# Redesigning a minibinder for pyridoxamine 5'-phosphate oxidase

Our target was pyridoxamine 5'-phosphate oxidase from Actinomycetes.

Target sequence: MRTMLDLSREDCIRLLGAGIAGRVAVSTPTGPHIVPVNYAVDGESILVRTTAYSLLGTYGRDAQLCFEVDQFDYENQRGWSVSARGRAAFVDDPEELAEIGRHWEPRPWAEGQRNLVVRIPWTELSGRQLGGGWDPWAHLPVRRLA

Starting binder: HSAEEFLRAFRDFKRRFADYLRERRGEPPSPSGSSLDDLFYLQQMSPEEQEDYQYAYQDFLDEFENQ

Modelled complex:
């Protein structure tokens, strides 16, 4: 039996912390696009590193974005999905940008790479679990490495 | 536990894990609690380090929920 269950806000936040990569839905003049991203959670925000050339870098400033991360085990018909929606801002604070630069090795400017950090402070957070009677955290490895 | 309590504990966990990554790379611990500094390390993990993160995070969740 495959039942969709709503996840609590607390469960959504915990599951957001488990993931390393997800995706962002971005509205563009040619319609919506989904772009894969590595992300981190900082407070009640999603942080994404990208470049000015990306769709997110091009269309994400001051845009309503939806971030989504999921994990599905299709063999057992189990899984979860968490979506975070909010209006994105680019991290423009010179002190924050300088801190980022201290840890990133310079790349040749001919590559055109500039690290752009997008912050999505969520105002809506929702999640769904496929299947009842199991703990979403049970999909995380429980064995400790060294 | 409230969401605020969780997020505060989670920030400390991320700091500790980022320091683990710094140590692996021969770098000093961060002198500040800047989330952007920790973001750098958490976004630069090898597949092995990503696995380490998921194990450590599970341990963190177990500890937090049993307090």
């Amino acid at each position: 039996m495959r039942t969709m269950l709503d996840l609590s806000r607390e469960d959504c936040i915990r599951l957001l912390g488990a993931g390393i990569a997800g995706r962002v839905a971005v509205s563009t003049p040619t319609g919506p696009h989904i772009v894969p991203v590595n992300y981190a959670v900082d407070g009640e925000s999603i942080l994404v590193r990208t470049t000015a050339y990306s769709l997110l870098g091009t269309y994400g400033r001051d845009a309503q974005l939806c971030f989504e991360v999921d994990q599905f085990d299709y063999e057992n018909q189990r899984g979860w999905s968490v979506s975070a929606r909010g209006r994105a801002a680019f991290v423009d604070d010179p002190e924050e940008l300088a801190e980022i630069g201290r840890h990133w090795e310079p790349r040749p400017w001919a590559e055109g790479q500039r690290n752009l950090v997008v912050r999505i402070p969520w105002t809506e957070l929702s999640g769904r679990q496929l299947g009842g009677g199991w703990d979403p955290w049970a999909h995380l490895p429980v064995r400790r490495l060294a | 536990h409230s969401a605020e309590e969780f997020l505060r504990a989670f920030r400390d966990f991320k700091r500790r894990f980022a320091d683990y990554l710094r140590e692996r790379r021969g770098e000093p611990p961060s002198p500040s609690g800047s989330s952007l500094d920790d973001l750098f390390y958490l976004q630069q993990m090898s597949p092995e380090e990503q696995e380490d993160y998921q194990y450590a995070y599970q341990d963190f969740l177990d500890e937090f929920e049993n307090q």

Nobody measured binding here; every structure and outcome came from a prediction model.

## Y57->W

Let's begin in the binder's third helix, where Y57 hydrogen-bonded to the backbone of target R14 and rested against G17 and A18. We tried Y57->W, and predicted binding dropped sharply.

The model could not place this variant reliably. Tryptophan is bulkier and lacks the hydroxyl, so it probably fitted poorly against the target's helix.

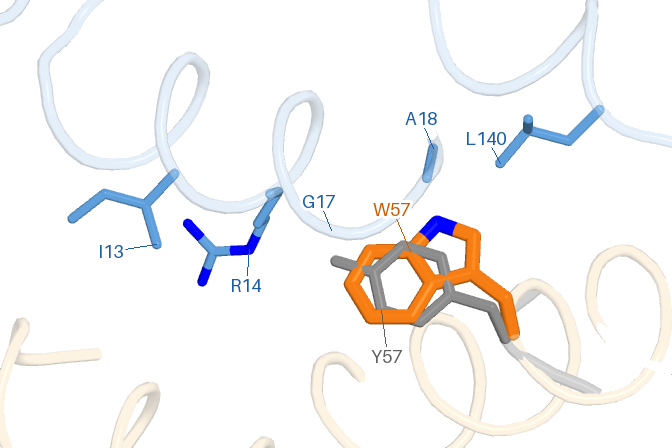
Y57->W overlaid on the working design's pose near target R14, G17 and A18, with the old side chain gray, the new one orange and target residues blue. In every panel, a dashed line is a polar contact in that particular model; some don't hold up in repeat predictions, and the text doesn't count them.

## Y57->G

Y57->G removed that side chain from beside target R14, G17 and A18 altogether. Here's what it did: it lowered predicted affinity.

Again the pose was uncertain. Glycine offers neither ring nor hydroxyl and tends to loosen helices, any of which could have mattered.

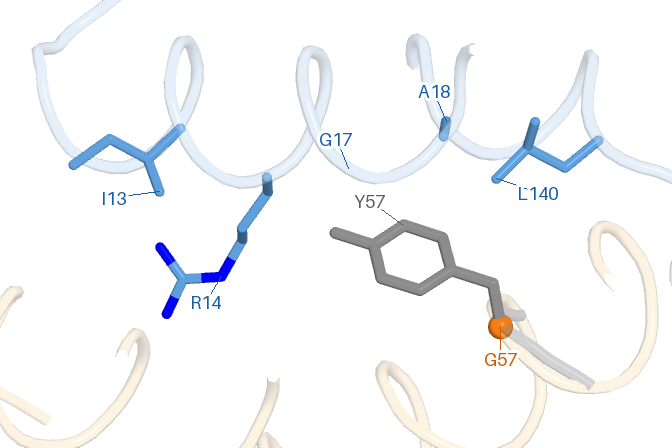
Y57->G overlaid on the working design's pose near target R14, G17 and A18.

## Y53->F

One turn earlier, binder Y53 hydrogen-bonded to the backbone of target G17. As a result of Y53->F, computed affinity decreased steeply.

No dependable pose emerged. Phenylalanine differs only by the missing hydroxyl, which suggests that this hydrogen bond helped anchor the binder.

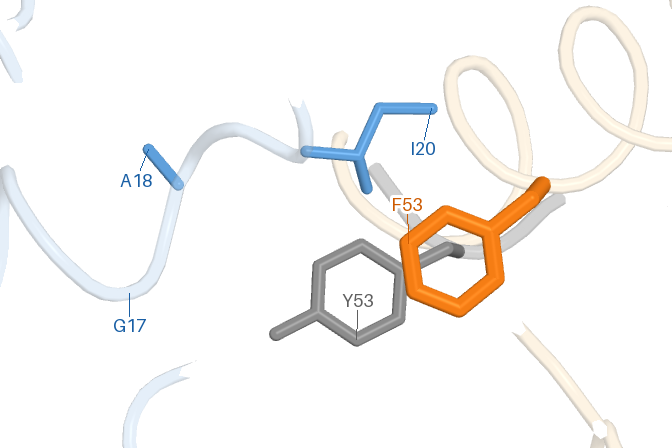
Y53->F beside target G17, A18 and I20.

## M45->V

Binder M45, in the loop before the third helix, leaned on target I20. Honestly, M45->V looked like a step backward in the prediction.

The binder's placement became doubtful. Valine is hydrophobic too, but being short and branched, it may have lacked methionine's reach or suited the loop less well.

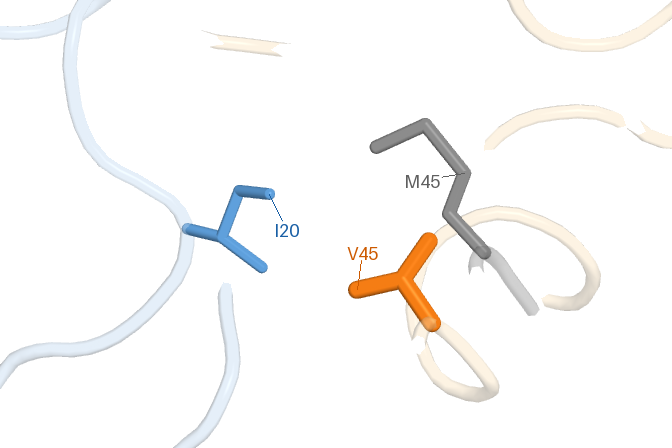
M45->V beside target I20.

## E51->R

Binder E51, in the third helix, had no lasting contact with the target. We reversed its charge with E51->R, and modelled binding held about steady.

Arginine found no regular partner either, which probably explains the indifference. Elsewhere, binder S35 lost its hydrogen bond to target D42 and binder Q58 left target V142, at little apparent cost. We kept the starting design.

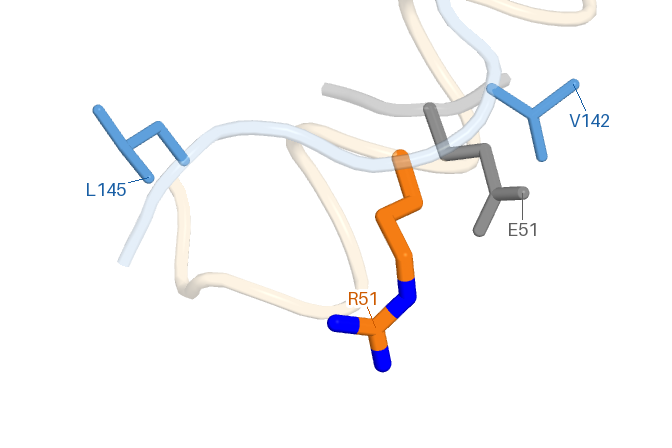
E51->R with target V142 and L145.

## L39->R

In the second helix, binder L39 sat against target A40. Here's what L39->R did: it greatly lowered predicted affinity.

The model settled on no convincing pose. My inference is that a long, charged side chain was unwelcome in this hydrophobic contact, especially with target R119 nearby.

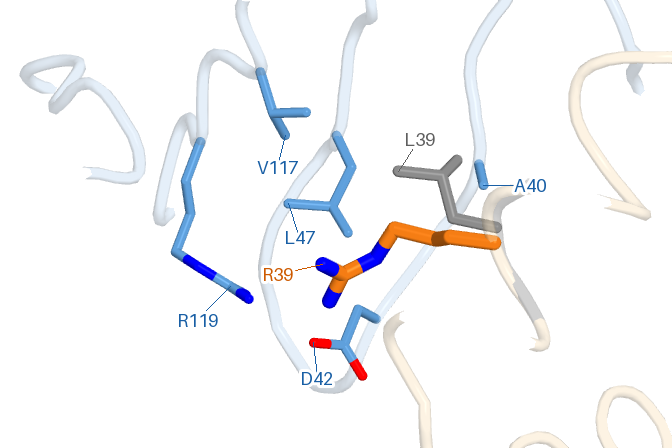
L39->R overlaid on the working design's pose near target A40, D42, L47 and R119.

## L7->N

Binder L7, in the first helix, nestled against target I13, G43 and E44. With L7->N, expected affinity decreased dramatically.

This complex was also uncertain. Asparagine is roughly leucine's size but polar and less comfortable in helices, so it likely gave up useful hydrophobic packing.

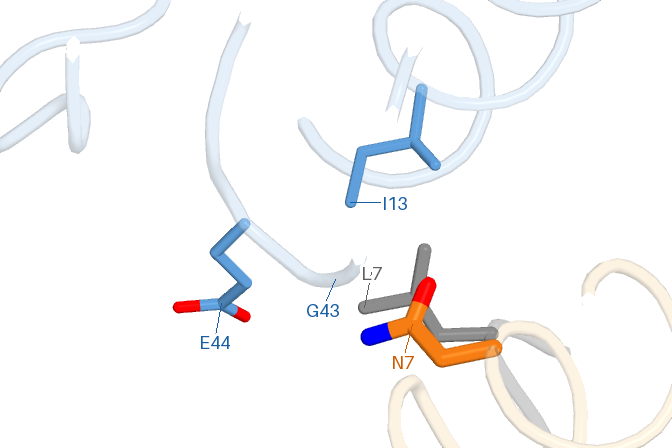
L7->N overlaid on the working design's pose near target I13, G43 and E44.

## Y57->F

Back at binder Y57, with its bond to the target's R14 backbone and its ring against G17 and A18, Y57->F removed just the hydroxyl. Honestly, the prediction looked like a big step backward.

There was no trustworthy pose to inspect. As at binder position 53, the ring alone apparently wasn't enough.

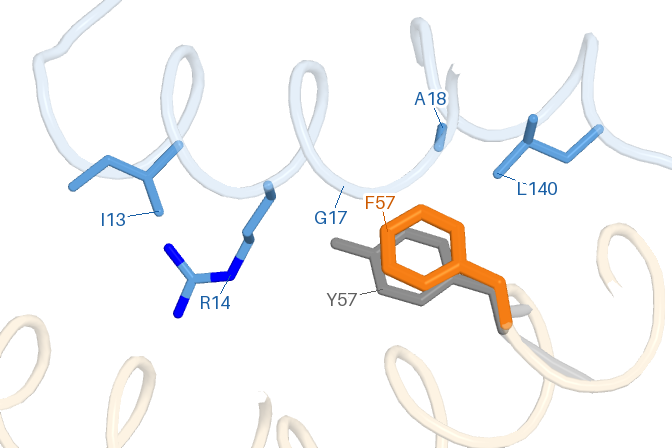
Y57->F overlaid on the working design's pose near target R14, G17 and A18.

## Q43->T

Binder Q43, at the end of the second helix, lay against target Y39. We tried Q43->T, and binding rose, according to the model.

Threonine touched both Y39 and A40 on the target, so a compact side chain may have sat more snugly there. Binder Y57 also reached target L140, while binder S35, M45 and Q58 lost their contacts with target D42, I20 and V142, respectively. This became the working design.

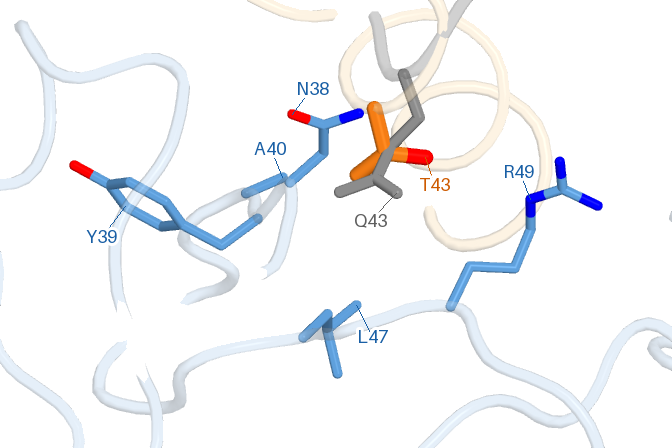
Q43->T beside target Y39 and A40.

## Y41->S

In the working design, Y41 on the second helix both hydrogen-bonded to and pressed against target H103. Here's what Y41->S did: it lowered computed affinity.

Serine made no persistent target contact, presumably because its hydroxyl couldn't reach. Binder F40 also lost H103, and although binder M45 regained target I20, we kept tyrosine.

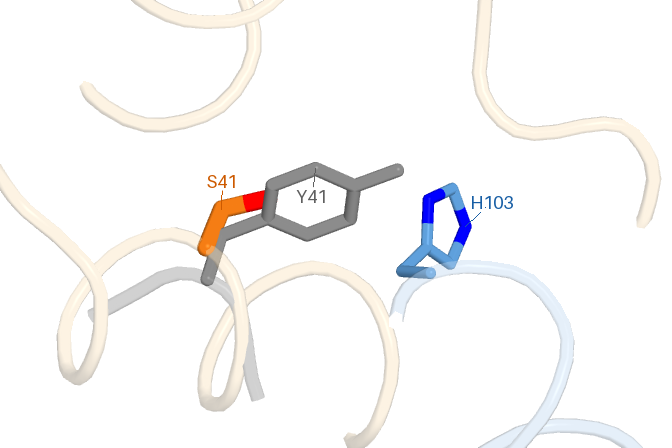
Y41->S beside target H103.

## A3->E

Near the start of the first helix, binder A3 only grazed target E10. As a result of A3->E, predicted affinity increased.

Glutamate packed against target R9 and I13 and formed a salt bridge with R9. Those gains apparently outweighed like charges meeting, binder E3 near target E44 and binder E65 near target E10, and binder Y55 losing target V142. We carried this replacement forward alongside Q43->T.

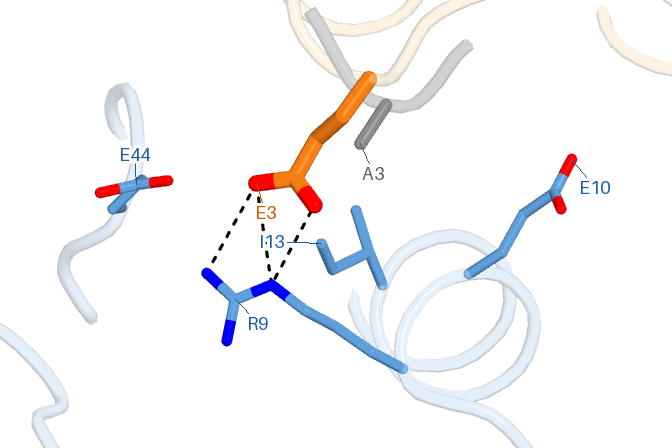
A3->E among target R9, E10, I13 and E44.

## L36->A

Binder L36, in the second helix, lay against target E96 and I100. Honestly, L36->A looked like a step backward in the model.

Alanine kept I100 but lost E96, and binder Y55 returned to target V142. A methyl group probably covered too little of this target helix, so leucine stayed.

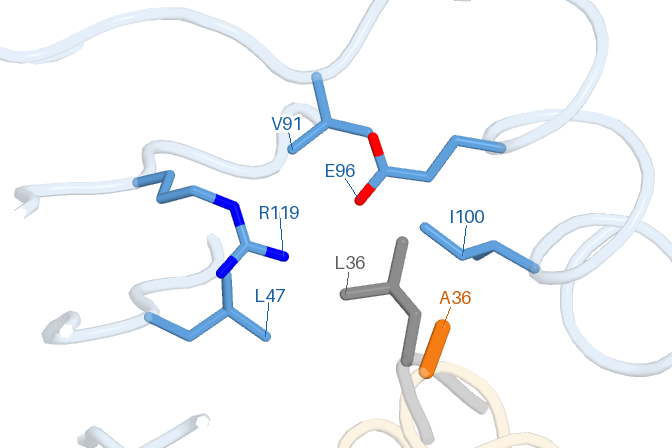
L36->A near target E96 and I100.

## Y57->S

Binder Y57 still hydrogen-bonded to the target's R14 backbone, and here it packed against R14, G17 and A18. We tried Y57->S, and predicted binding dropped a long way.

The pose became unreliable. Serine has a hydroxyl, but likely couldn't deliver it to the same spot without the ring. We had no contacts to explain why it fared worse than glycine had.

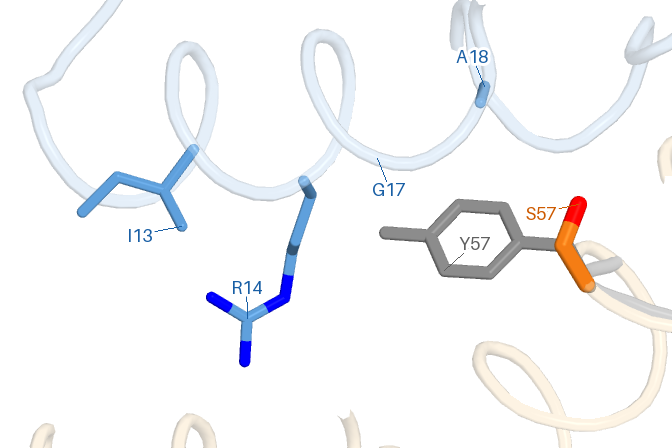
Y57->S overlaid on the working design's pose near target R14, G17 and A18.

## K14->Q

In the first helix, binder K14 hydrogen-bonded to the backbone of target V41. Here's what K14->Q did: it raised modelled affinity.

Glutamine kept that bond, and binder Q58 picked up target L140. A neutral amide may be cheaper to shield from water than a charged amine, though the contacts didn't settle the cause. This replacement joined the working design.

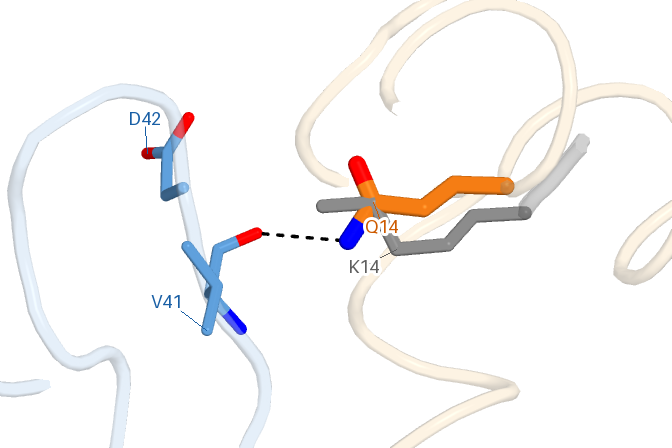
K14->Q beside target V41 and D42.

## D37->G

Binder D37, in the second helix, by now only brushed target E99, I100 and H103. After D37->G, expected affinity held about level.

Glycine still skimmed E99 and H103, while binder Q58 lost target L140. Aspartate probably contributed little, but with nothing gained, we kept it.

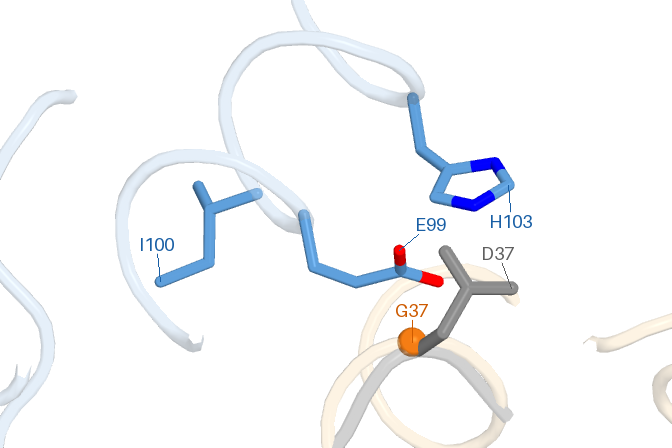
D37->G near target E99, I100 and H103.

## Y57->F with A3->E/K14->Q/Q43->T in place

In this working design, Y57 still bonded to the target's R14 backbone and rested on G17 and A18. Honestly, Y57->F looked like a step backward in the prediction here too, though a smaller one.

This time we could see phenylalanine packing against G17 and A18 with the hydrogen bond gone, pointing again to the hydroxyl. The accumulated replacements perhaps held the binder in place. Tyrosine stayed.

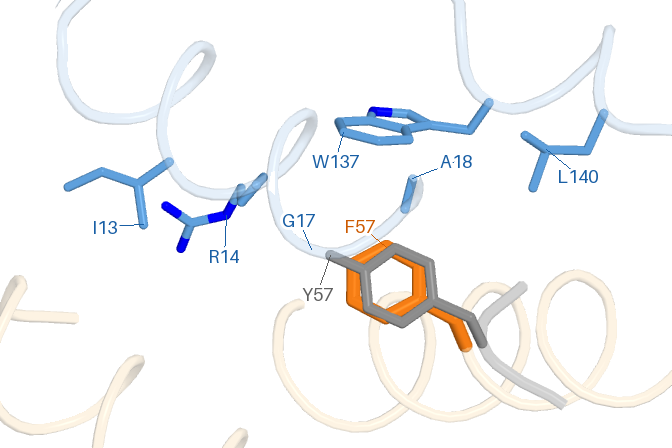
Y57->F among target R14, G17, A18 and L140.

## What this target wants

The best design carried A3->E/K14->Q/Q43->T. It was predicted to bind far better than the start, with a confidently modelled interface.

Final binder: HSEEEFLRAFRDFQRRFADYLRERRGEPPSPSGSSLDDLFYLTQMSPEEQEDYQYAYQDFLDEFENQ

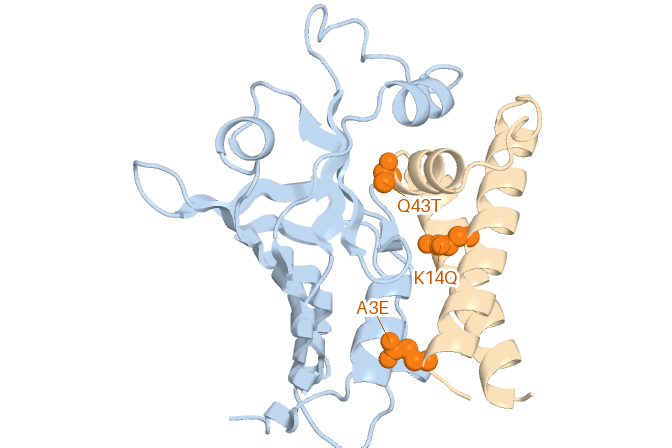
The final complex, with the target pale blue, the binder pale orange and the changed side chains as orange spheres.

So what did the predictions favor? They favored tyrosines at binder positions 53 and 57, hydrogen-bonding to the backbone of target G17 and R14. They favored leucines at binder positions 7, 36 and 39, with L36 against target I100 and L39 against target A40. They also preferred binder E3 pairing with target R9, neutral Q14 bonding to target V41, and compact T43 against target Y39.

Binder F6, F10, F40 and L61 supplied further packing, and E65 a salt bridge to target R14, but none was varied. Binder positions 37 and 51 each tolerated the replacement tried.

The predictions argued against losing either anchoring tyrosine, putting polar or charged groups at binder positions 7 and 39, and shortening binder L36, Y41 or M45.